The target is a TIGR02453 family protein.

Target sequence: MGKAYFGPEFLQFLKQIKRNNRRPWFLKNRERYEEVVRKTGLRFVVDFGFRLKEISPWIVVDAKPNGGSLQRIYRDVRFSSDKRPYKSSVGMVFPHASRSEEVRAVGYFLHLEPGASALYGGTWRPDRRSLAKIRDAIAWKADRWKKAKRGLTLEGDCLTRAPRGYAENHPLIDDLKRQDFVVSVAFSDAQLCGAGFLRDVTAAAKKMRPLLEFLAQAQGLQF

Starting minibinder sequence: MDIDLDKASPFTLKFLLFQLMAAGRSAGSSRLFRRVARRLEELGQDDSSSVREAIREARREERRR

In silico complex, binder last:
């Protein structure tokens, strides 16, 4: 049996901080934030982290309270006329351990928001060199590519014309035209608040694994 | 990151918006956030509270200019 991490109180807190996005309200409600958002979020990061390590030891999971996978509640308002100090959504990042800023390797990102929660996975807008490597792998390892994307709907943007070096009638031209190799799985508020949420997110991450593995290997990375 | 926002899909715009919401902001990333929000508005993609909120923020910034 699963365990609930988030409940109606989590959604309620996010809705309320949105309506009461002021420091005095937050300070008065800090214990709710700590109990309902931060502790539950960190607990989820720990447990999902064990599942992610079974998927790939190269995906970084960091459960420290600040600067880890769980993103901060505070908005950076230095360059905005909107001085509301807090976010009304929760983000969790799980990047690949690669250290190159020029490589947009692979990773998972979990977005939690009332009515708009989803897990994202893949490689978003790789640089020119990485994109060329991915296209080369698609073209020369076509059978492995088809298996890796099976059951997934790739999202993001595509070129209008075949990329340089590929014919418009190439059998996989639609995949070769892609600029992004990202998939997503949405979760309802009922799923978010349910005892099966960890299972649901883990299943989504496992479904994405062949794609992420292909993308990492295409870029010369372990997975 | 060099993205043509006029040609970006609704998925790309929303994904970018959520990423920018999760990360810290610079002056440059704040401008990108506002441009992304305006494109989502132009495309009628105001179907979540975070997107609607971002659109309102972008409108406020335009009025200040």
């Amino acid at each position: 049996m699963g365990k609930a991490y988030f409940g109606p109180e989590f959604l309620q807190f996010l809705k309320q901080i949105k309506r009461n996005n002021r420091r005095p309200w937050f300070l008065k409600n800090r214990e709710r934030y700590e109990e309902v958002v931060r502790k539950t979020g960190l607990r989820f990061v720990v447990d999902f982290g064990f599942r992610l390590k079974e998927i790939s030891p190269w995906i970084v999971v960091d459960a420290k309270p600040n600067g880890g996978s769980l993103q901060r509640i505070y908005r950076d308002v230095r360059f905005s006329s909107d001085k509301r100090p807090y976010k009304s959504s929760v983000g969790m990042v799980f990047p690949h351990a690669s250290r190159s800023e020029e490589v947009r390797a692979v990773g998972y990102f979990l977005h939690l928001e009332p009515g708009a929660s989803a897990l994202y996975g893949g490689t978003w807008r790789p640089d020119r060199r990485s994109l060329a490597k991915i296209r080369d792998a698609i073209a020369w390892k076509a059978d492995r590519w088809k298996k890796a994307k099976r059951g997934l709907t790739l999202e993001g943007d595509c070129l209008t014309r075949a990329p340089r070096g590929y014919a418009e009638n190439h059998p996989l031209i639609d995949d070769l035209k892609r600029q992004d190799f990202v998939v997503s799985v949405a979760f309802s508020d009922a799923q978010l608040c349910g005892a099966g949420f960890l299972r649901d997110v883990t299943a989504a991450a496992k479904k994405m694994r062949p794609l992420l593995e292909f993308l990492a290997q295409a870029q010369g990375l372990q997975f | 990151m060099d993205i043509d926002l006029d040609k970006a899909s609704p998925f790309t715009l929303k994904f970018l918006l959520f990423q920018l919401m999760a990360a810290g902001r610079s002056a440059g990333s704040s401008r990108l956030f506002r441009r992304v929000a305006r494109r989502l508005e132009e495309l009628g993609q105001d179907d979540s509270s975070s997107v609607r909120e971002a659109i309102r923020e972008a409108r406020r910034e335009e009025r200040r200019r």

All structures and outcomes are computed rather than measured, with effects on binding judged from the interfaces of predicted complexes.

The first design introduces F18L/R56K into the binder, whose Phe18 rests against target His111 and whose Arg56 lies near the target's like-charged Lys18 and Arg84. With these mutations, the complex is predicted to form far less readily, so the starting sequence remains the best design so far. No reliable binding pose emerges. Losing the aromatic ring may matter, but the two effects cannot be separated.

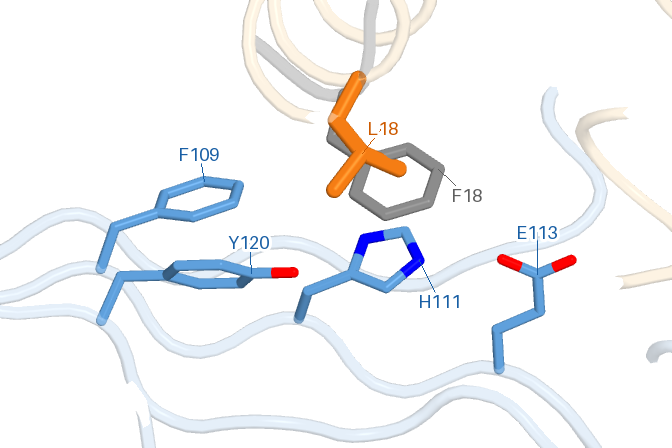
F18L beside target Phe109, His111, Glu113 and Tyr120, with the old side chain gray, the new one orange and target residues blue. Throughout, dashed lines are the polar contacts of just the one model drawn; the text follows the consensus of the predictions, so the two can differ.

In A27Q/E61N, binder Ala27 starts against target Phe79, while binder Glu61 hydrogen-bonds to the backbone and side chain of target Ser81. Predicted binding stays about where it was, and neither mutation is kept. Gln27 still touches Phe79 and Asn61 retains a bond to Ser81, which may suffice.

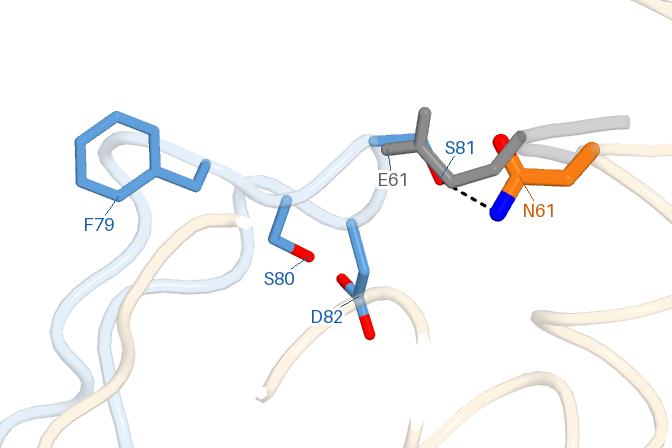
E61N beside target Phe79, Ser80, Ser81 and Asp82.

S9N/R60Q replaces the binder's Ser9, hydrogen-bonded to target Asp157, and its Arg60, salt-bridged to target Asp82. With this pair, modelled binding weakens, and the design is dropped. Its placement is uncertain; disruption of either polar contact could be responsible.

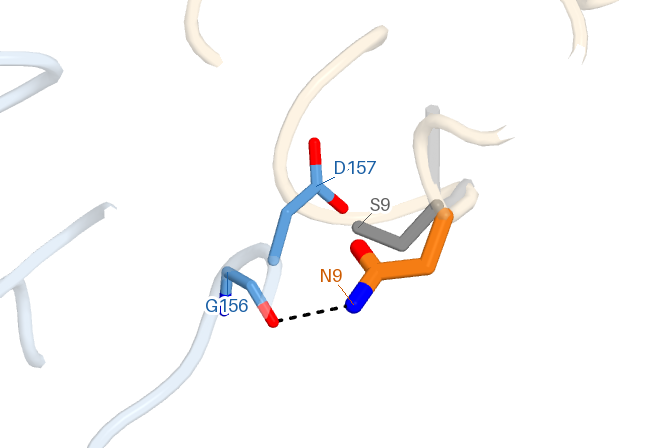
S9N beside target Gly156 and Asp157.

F11Y/R64P alters binder Phe11, nestled among target Tyr120, Glu155, Gly156, Val182 and Ser184, and binder Arg64, which touches target Ser81. The computed verdict is strongly detrimental, and the pair is discarded. No dependable pose results. The added hydroxyl may suit the pocket poorly, or proline may disturb the end of the third helix.

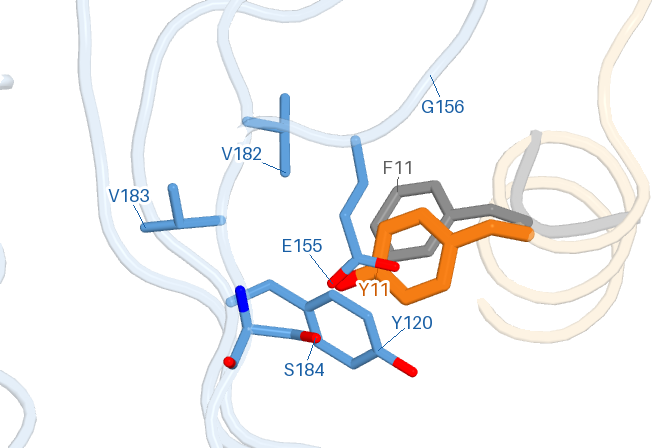
F11Y laid onto the earlier pose, among target Tyr120, Glu155, Val182 and Ser184.

A27E puts a charge on the binder loop where Ala27 meets target Phe79. The complex is expected to form about as readily, and alanine stays. Glu27 keeps the same contact, suggesting a tolerant position.

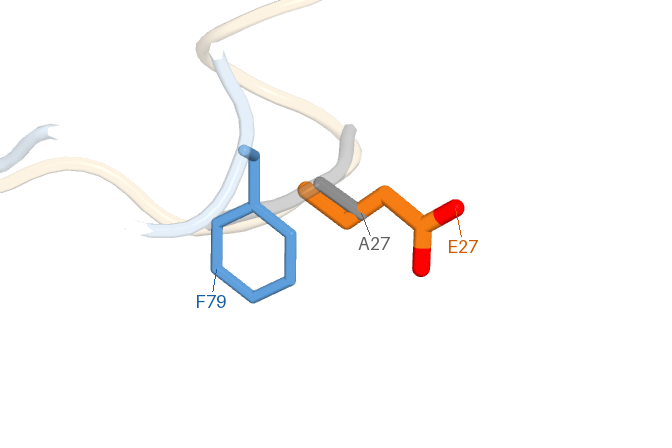
A27E beside target Phe79.

F15Y/F18V changes the binder's first helix, where Phe15 contacts target Tyr120 and Trp124, and Phe18 contacts target His111. Here predicted binding gets much worse, and both phenylalanines stay. The variant cannot be placed reliably. A more polar ring or a smaller, helix-disfavoring valine could each spoil the aromatic packing.

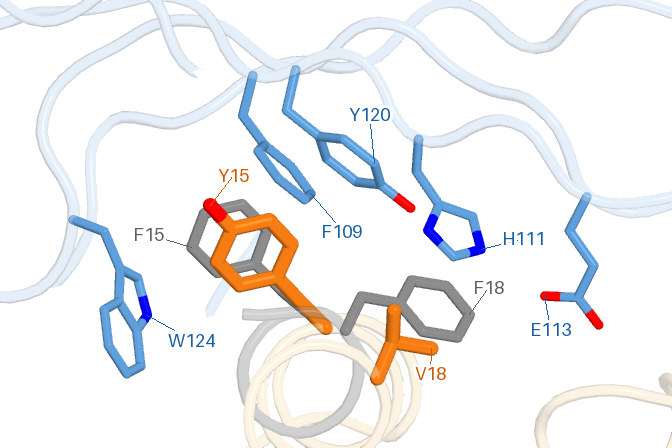
F15Y/F18V laid onto the earlier pose, with target Phe109, His111, Tyr120 and Trp124.

S49I/E57L makes two residues of the binder's third helix hydrophobic. Ser49 touches target Lys18 and hydrogen-bonds to target Glu113, while Glu57 bonds with target Arg75 and Ser80. With these mutations, modelled binding weakens sharply, and neither is adopted. No trustworthy pose is found, plausibly because hydrocarbon side chains cannot satisfy these polar partners.

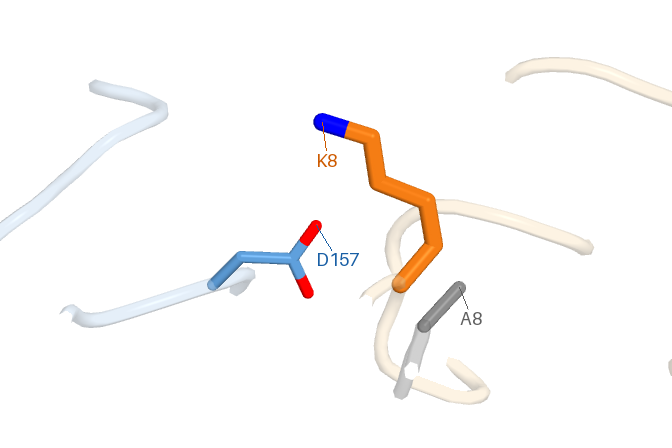
A8K beside target Asp157.

Taken in sequence, the design just before that pair is A8K/R64H, in which binder Ala8 grazes target Asp157 and binder Arg64 touches target Ser81. The computed verdict is inconsequential, and the design is set aside. Lys8 gains a salt bridge to Asp157 and His64 still meets Ser81. Target Trp124 gains contact with binder Gln19 but loses binder Met1 and Ile3, so gains and losses may cancel.

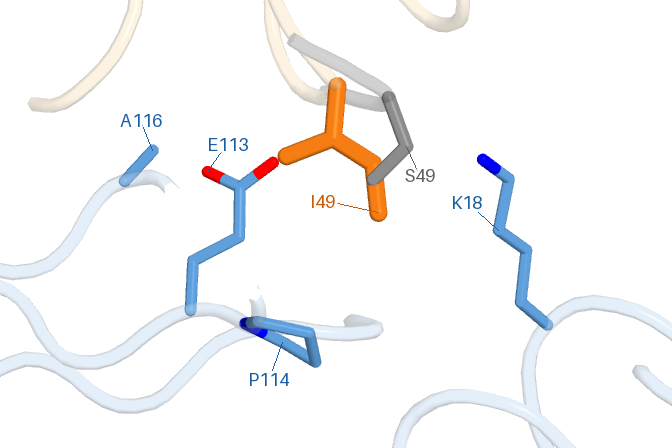
S49I laid onto the earlier pose, beside target Lys18 and Glu113.

R25K/E61L replaces binder Arg25, whose backbone bonds to target Asp76 and Arg78, and binder Glu61, the partner of target Ser81. The complex is predicted to form far less readily, and the pair is rejected. The pose is unresolved. Leucine cannot make glutamate's side-chain hydrogen bonds, though the lysine may also contribute.

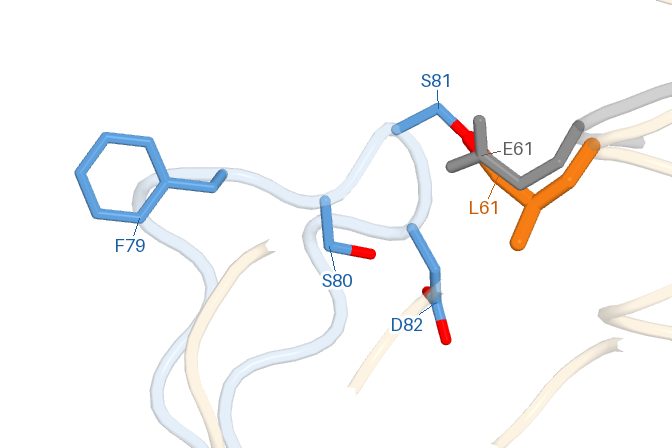
E61L beside target Phe79, Ser80, Ser81 and Asp82.

S50M/E57Q changes binder Ser50, hydrogen-bonded to target Glu113, and binder Glu57, salt-bridged to target Arg75. Predicted binding gets much worse, and neither mutation is retained. Without a reliable pose, the lost hydroxyl, added bulk and lost charge all remain possible causes.

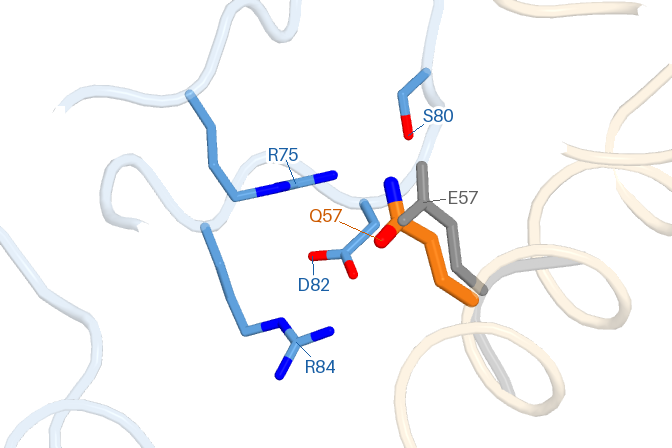
E57Q laid onto the earlier pose, with target Arg75, Ser80, Asp82 and Arg84.

S49R alone replaces the binder serine that contacts target Lys18 and Glu113. With it, modelled binding weakens greatly, and the design is dropped. No convincing pose appears; a long, positive side chain probably fits badly beside Lys18.

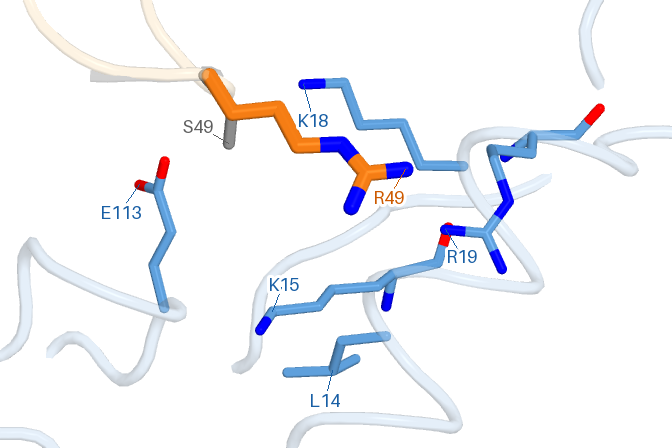
S49R laid onto the earlier pose, near target Lys15, Lys18, Arg19 and Glu113.

T12S removes a methyl group from binder Thr12, which touches and hydrogen-bonds to target Asp157. The computed verdict is beneficial, making this the best design so far. Ser12 bonds to both Asp157 and Asp180 of the target, perhaps because the smaller side chain lets its hydroxyl turn toward both.

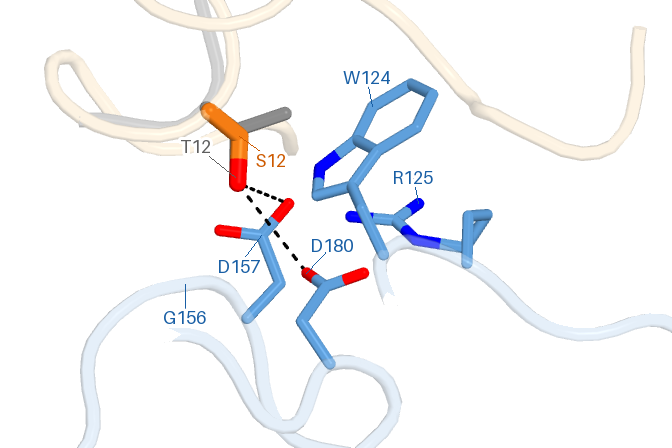
T12S beside target Trp124, Arg125, Asp157 and Asp180.

R25F/S49D is added to T12S. Binder Arg25 bonds through its backbone to target Asp76 and Arg78 but lies near the target's positive Arg75; binder Ser49 contacts target Lys18 and Glu113. The complex is predicted to form far more readily, and both mutations join the best design so far.

Asp49 trades the Glu113 bonds for a salt bridge to Lys18, while Phe25 makes no lasting target contact. The binder loop engages differently: its Gly24 and Ser26 bond to the backbone of target Asp76, Ser26 also reaches target Ser80, and its Ala27, Ser30 and nearby Arg34 release target Phe79. Better charge pairing and the rearranged loop may both help, but neither mutation is tested alone.

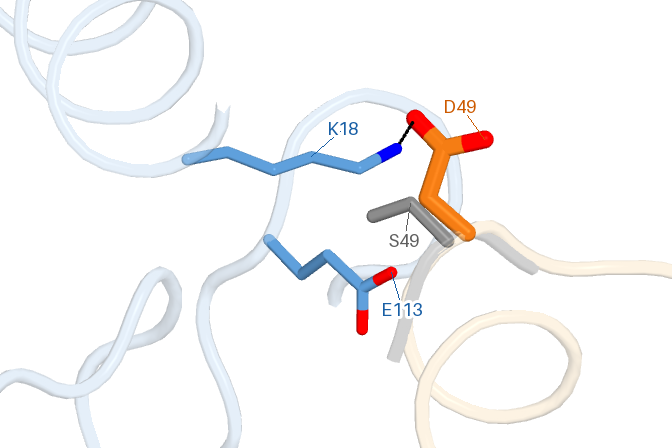
S49D beside target Lys18 and Glu113.

On this background, S50T/E57D alters binder Ser50, bonded through backbone and side chain to target Glu113, and binder Glu57, now bridging target Arg75 and Arg84. Predicted binding gets much worse, and the pair is discarded. Thr50 loses the backbone bond, Asp57 pairs only with Arg84, and binder Ser26 and Ser29 lose bonds to target Ser80 and Asp76, respectively. Either mutation could be unsettling the fit.

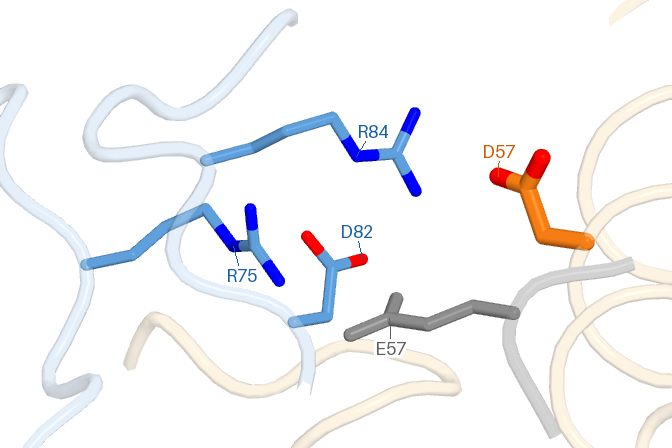
E57D beside target Arg75, Asp82 and Arg84.

M21H/E57D shortens the same bridging glutamate and replaces binder Met21, which only brushes target Lys87 and Ser89. With these mutations, modelled binding weakens markedly, and neither is kept. His21 leans on Lys87 and bonds to Ser89, but Asp57 again misses target Arg75, and binder Ser26 and Arg64 lose bonds to target Ser80 and Phe79. The shorter acid is a plausible, unproven cause.

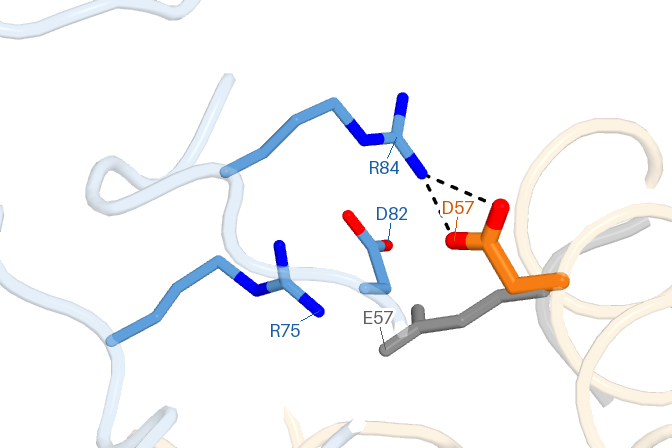
E57D, from M21H/E57D, beside target Arg75, Asp82 and Arg84.

S50T by itself adds a methyl group to the binder serine facing target Glu113. The computed verdict is strongly detrimental, and serine stays. Thr50 keeps the side-chain bond but loses the backbone one, while binder Phe11 and Asp49 lose packing against target Ser184 and Lys18. The site seems to leave little room for branching, and this mutation alone could account for the S50T/E57D result.

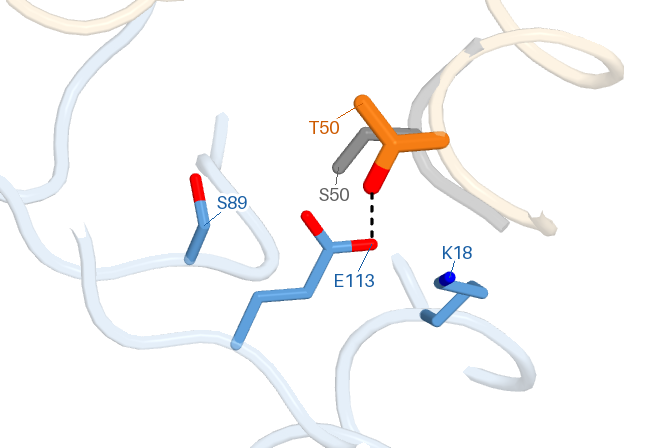
S50T beside target Lys18, Ser89 and Glu113.

S26T/R60E changes binder Ser26, bonded to target Asp76 and Ser80, and binder Arg60, now only skimming target Ser81 and Asp82. The complex is expected to form about as readily, and the pair is not adopted. Thr26 preserves both bonds and adds packing against target Arg75 and Asp76, although binder Ser29 loses its bond to Asp76. Glu60 hardly meets the target, which may explain why charge reversal is tolerated.

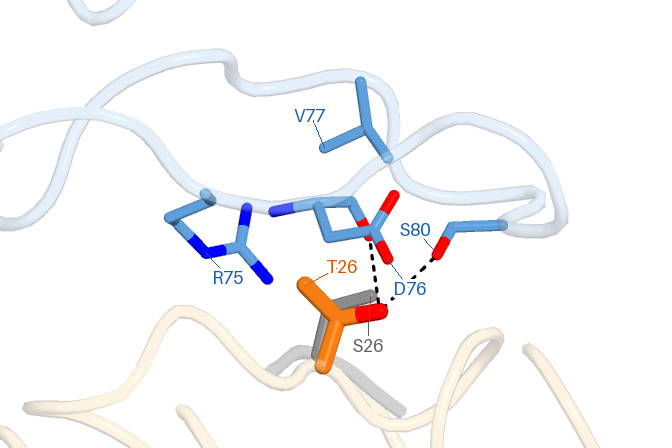
S26T beside target Arg75, Asp76, Val77 and Ser80.

S30A removes the hydroxyl of binder Ser30, a loop residue with no persistent target contact. Predicted binding gets much worse, and the mutation is rejected. Ala30 settles against target Phe79, and the backbone of binder Phe25 bonds to target Asp76 and Arg78. Meanwhile, binder Gly24 and Ser26 lose their bonds to Asp76, and binder Phe18 leaves target Phe109. The loop appears to slip toward its earlier arrangement, suggesting that Ser30 supports binding indirectly.

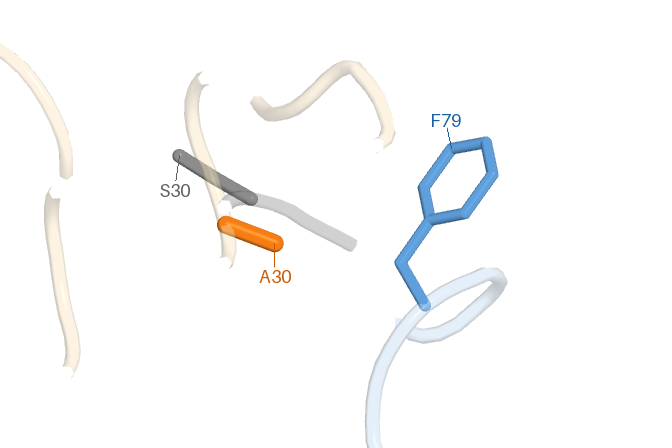
S30A beside target Phe79.

The best design overall carries T12S/R25F/S49D. Its interface is modelled with confidence, and it is predicted to bind far better than the starting design.

Final sequence: MDIDLDKASPFSLKFLLFQLMAAGFSAGSSRLFRRVARRLEELGQDDSDSVREAIREARREERRR

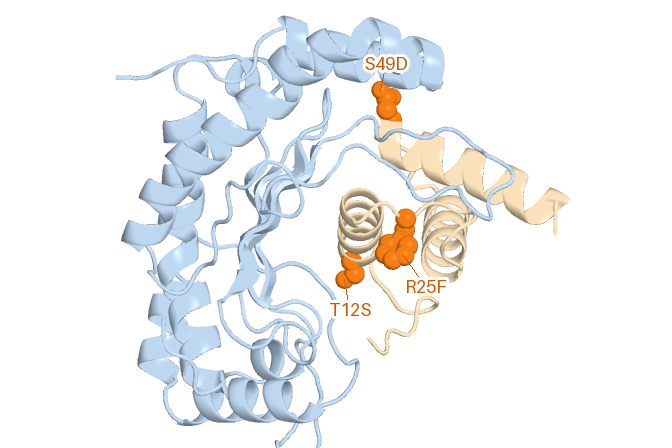
The whole final complex, with the target pale blue, the binder pale orange and the T12S/R25F/S49D side chains as orange spheres.

The predictions favor a binder whose first helix presents Phe11, Phe15 and Phe18 to the target surface formed by Phe109, His111, Tyr120, Trp124 and Val182, with a small hydroxyl at binder position 12 for target Asp157 and Asp180. On the binder's third helix they favor an acid at 49 for target Lys18, serine at 50 for target Glu113, and probably the full reach of glutamate at 57 for target Arg75 and Arg84. The preferred binder loop holds target Asp76 through Gly24 and Ser26, carries Phe25 and retains Ser30.

Binder positions 27 and 60 look tolerant in some backgrounds. The clearest things to avoid are arginine at 49, threonine at 50 and alanine at 30, each predicted to be costly alone. Replacing the first helix's interface phenylalanines or making the third helix's polar contacts hydrophobic is also disfavored, though that evidence comes only from paired mutations.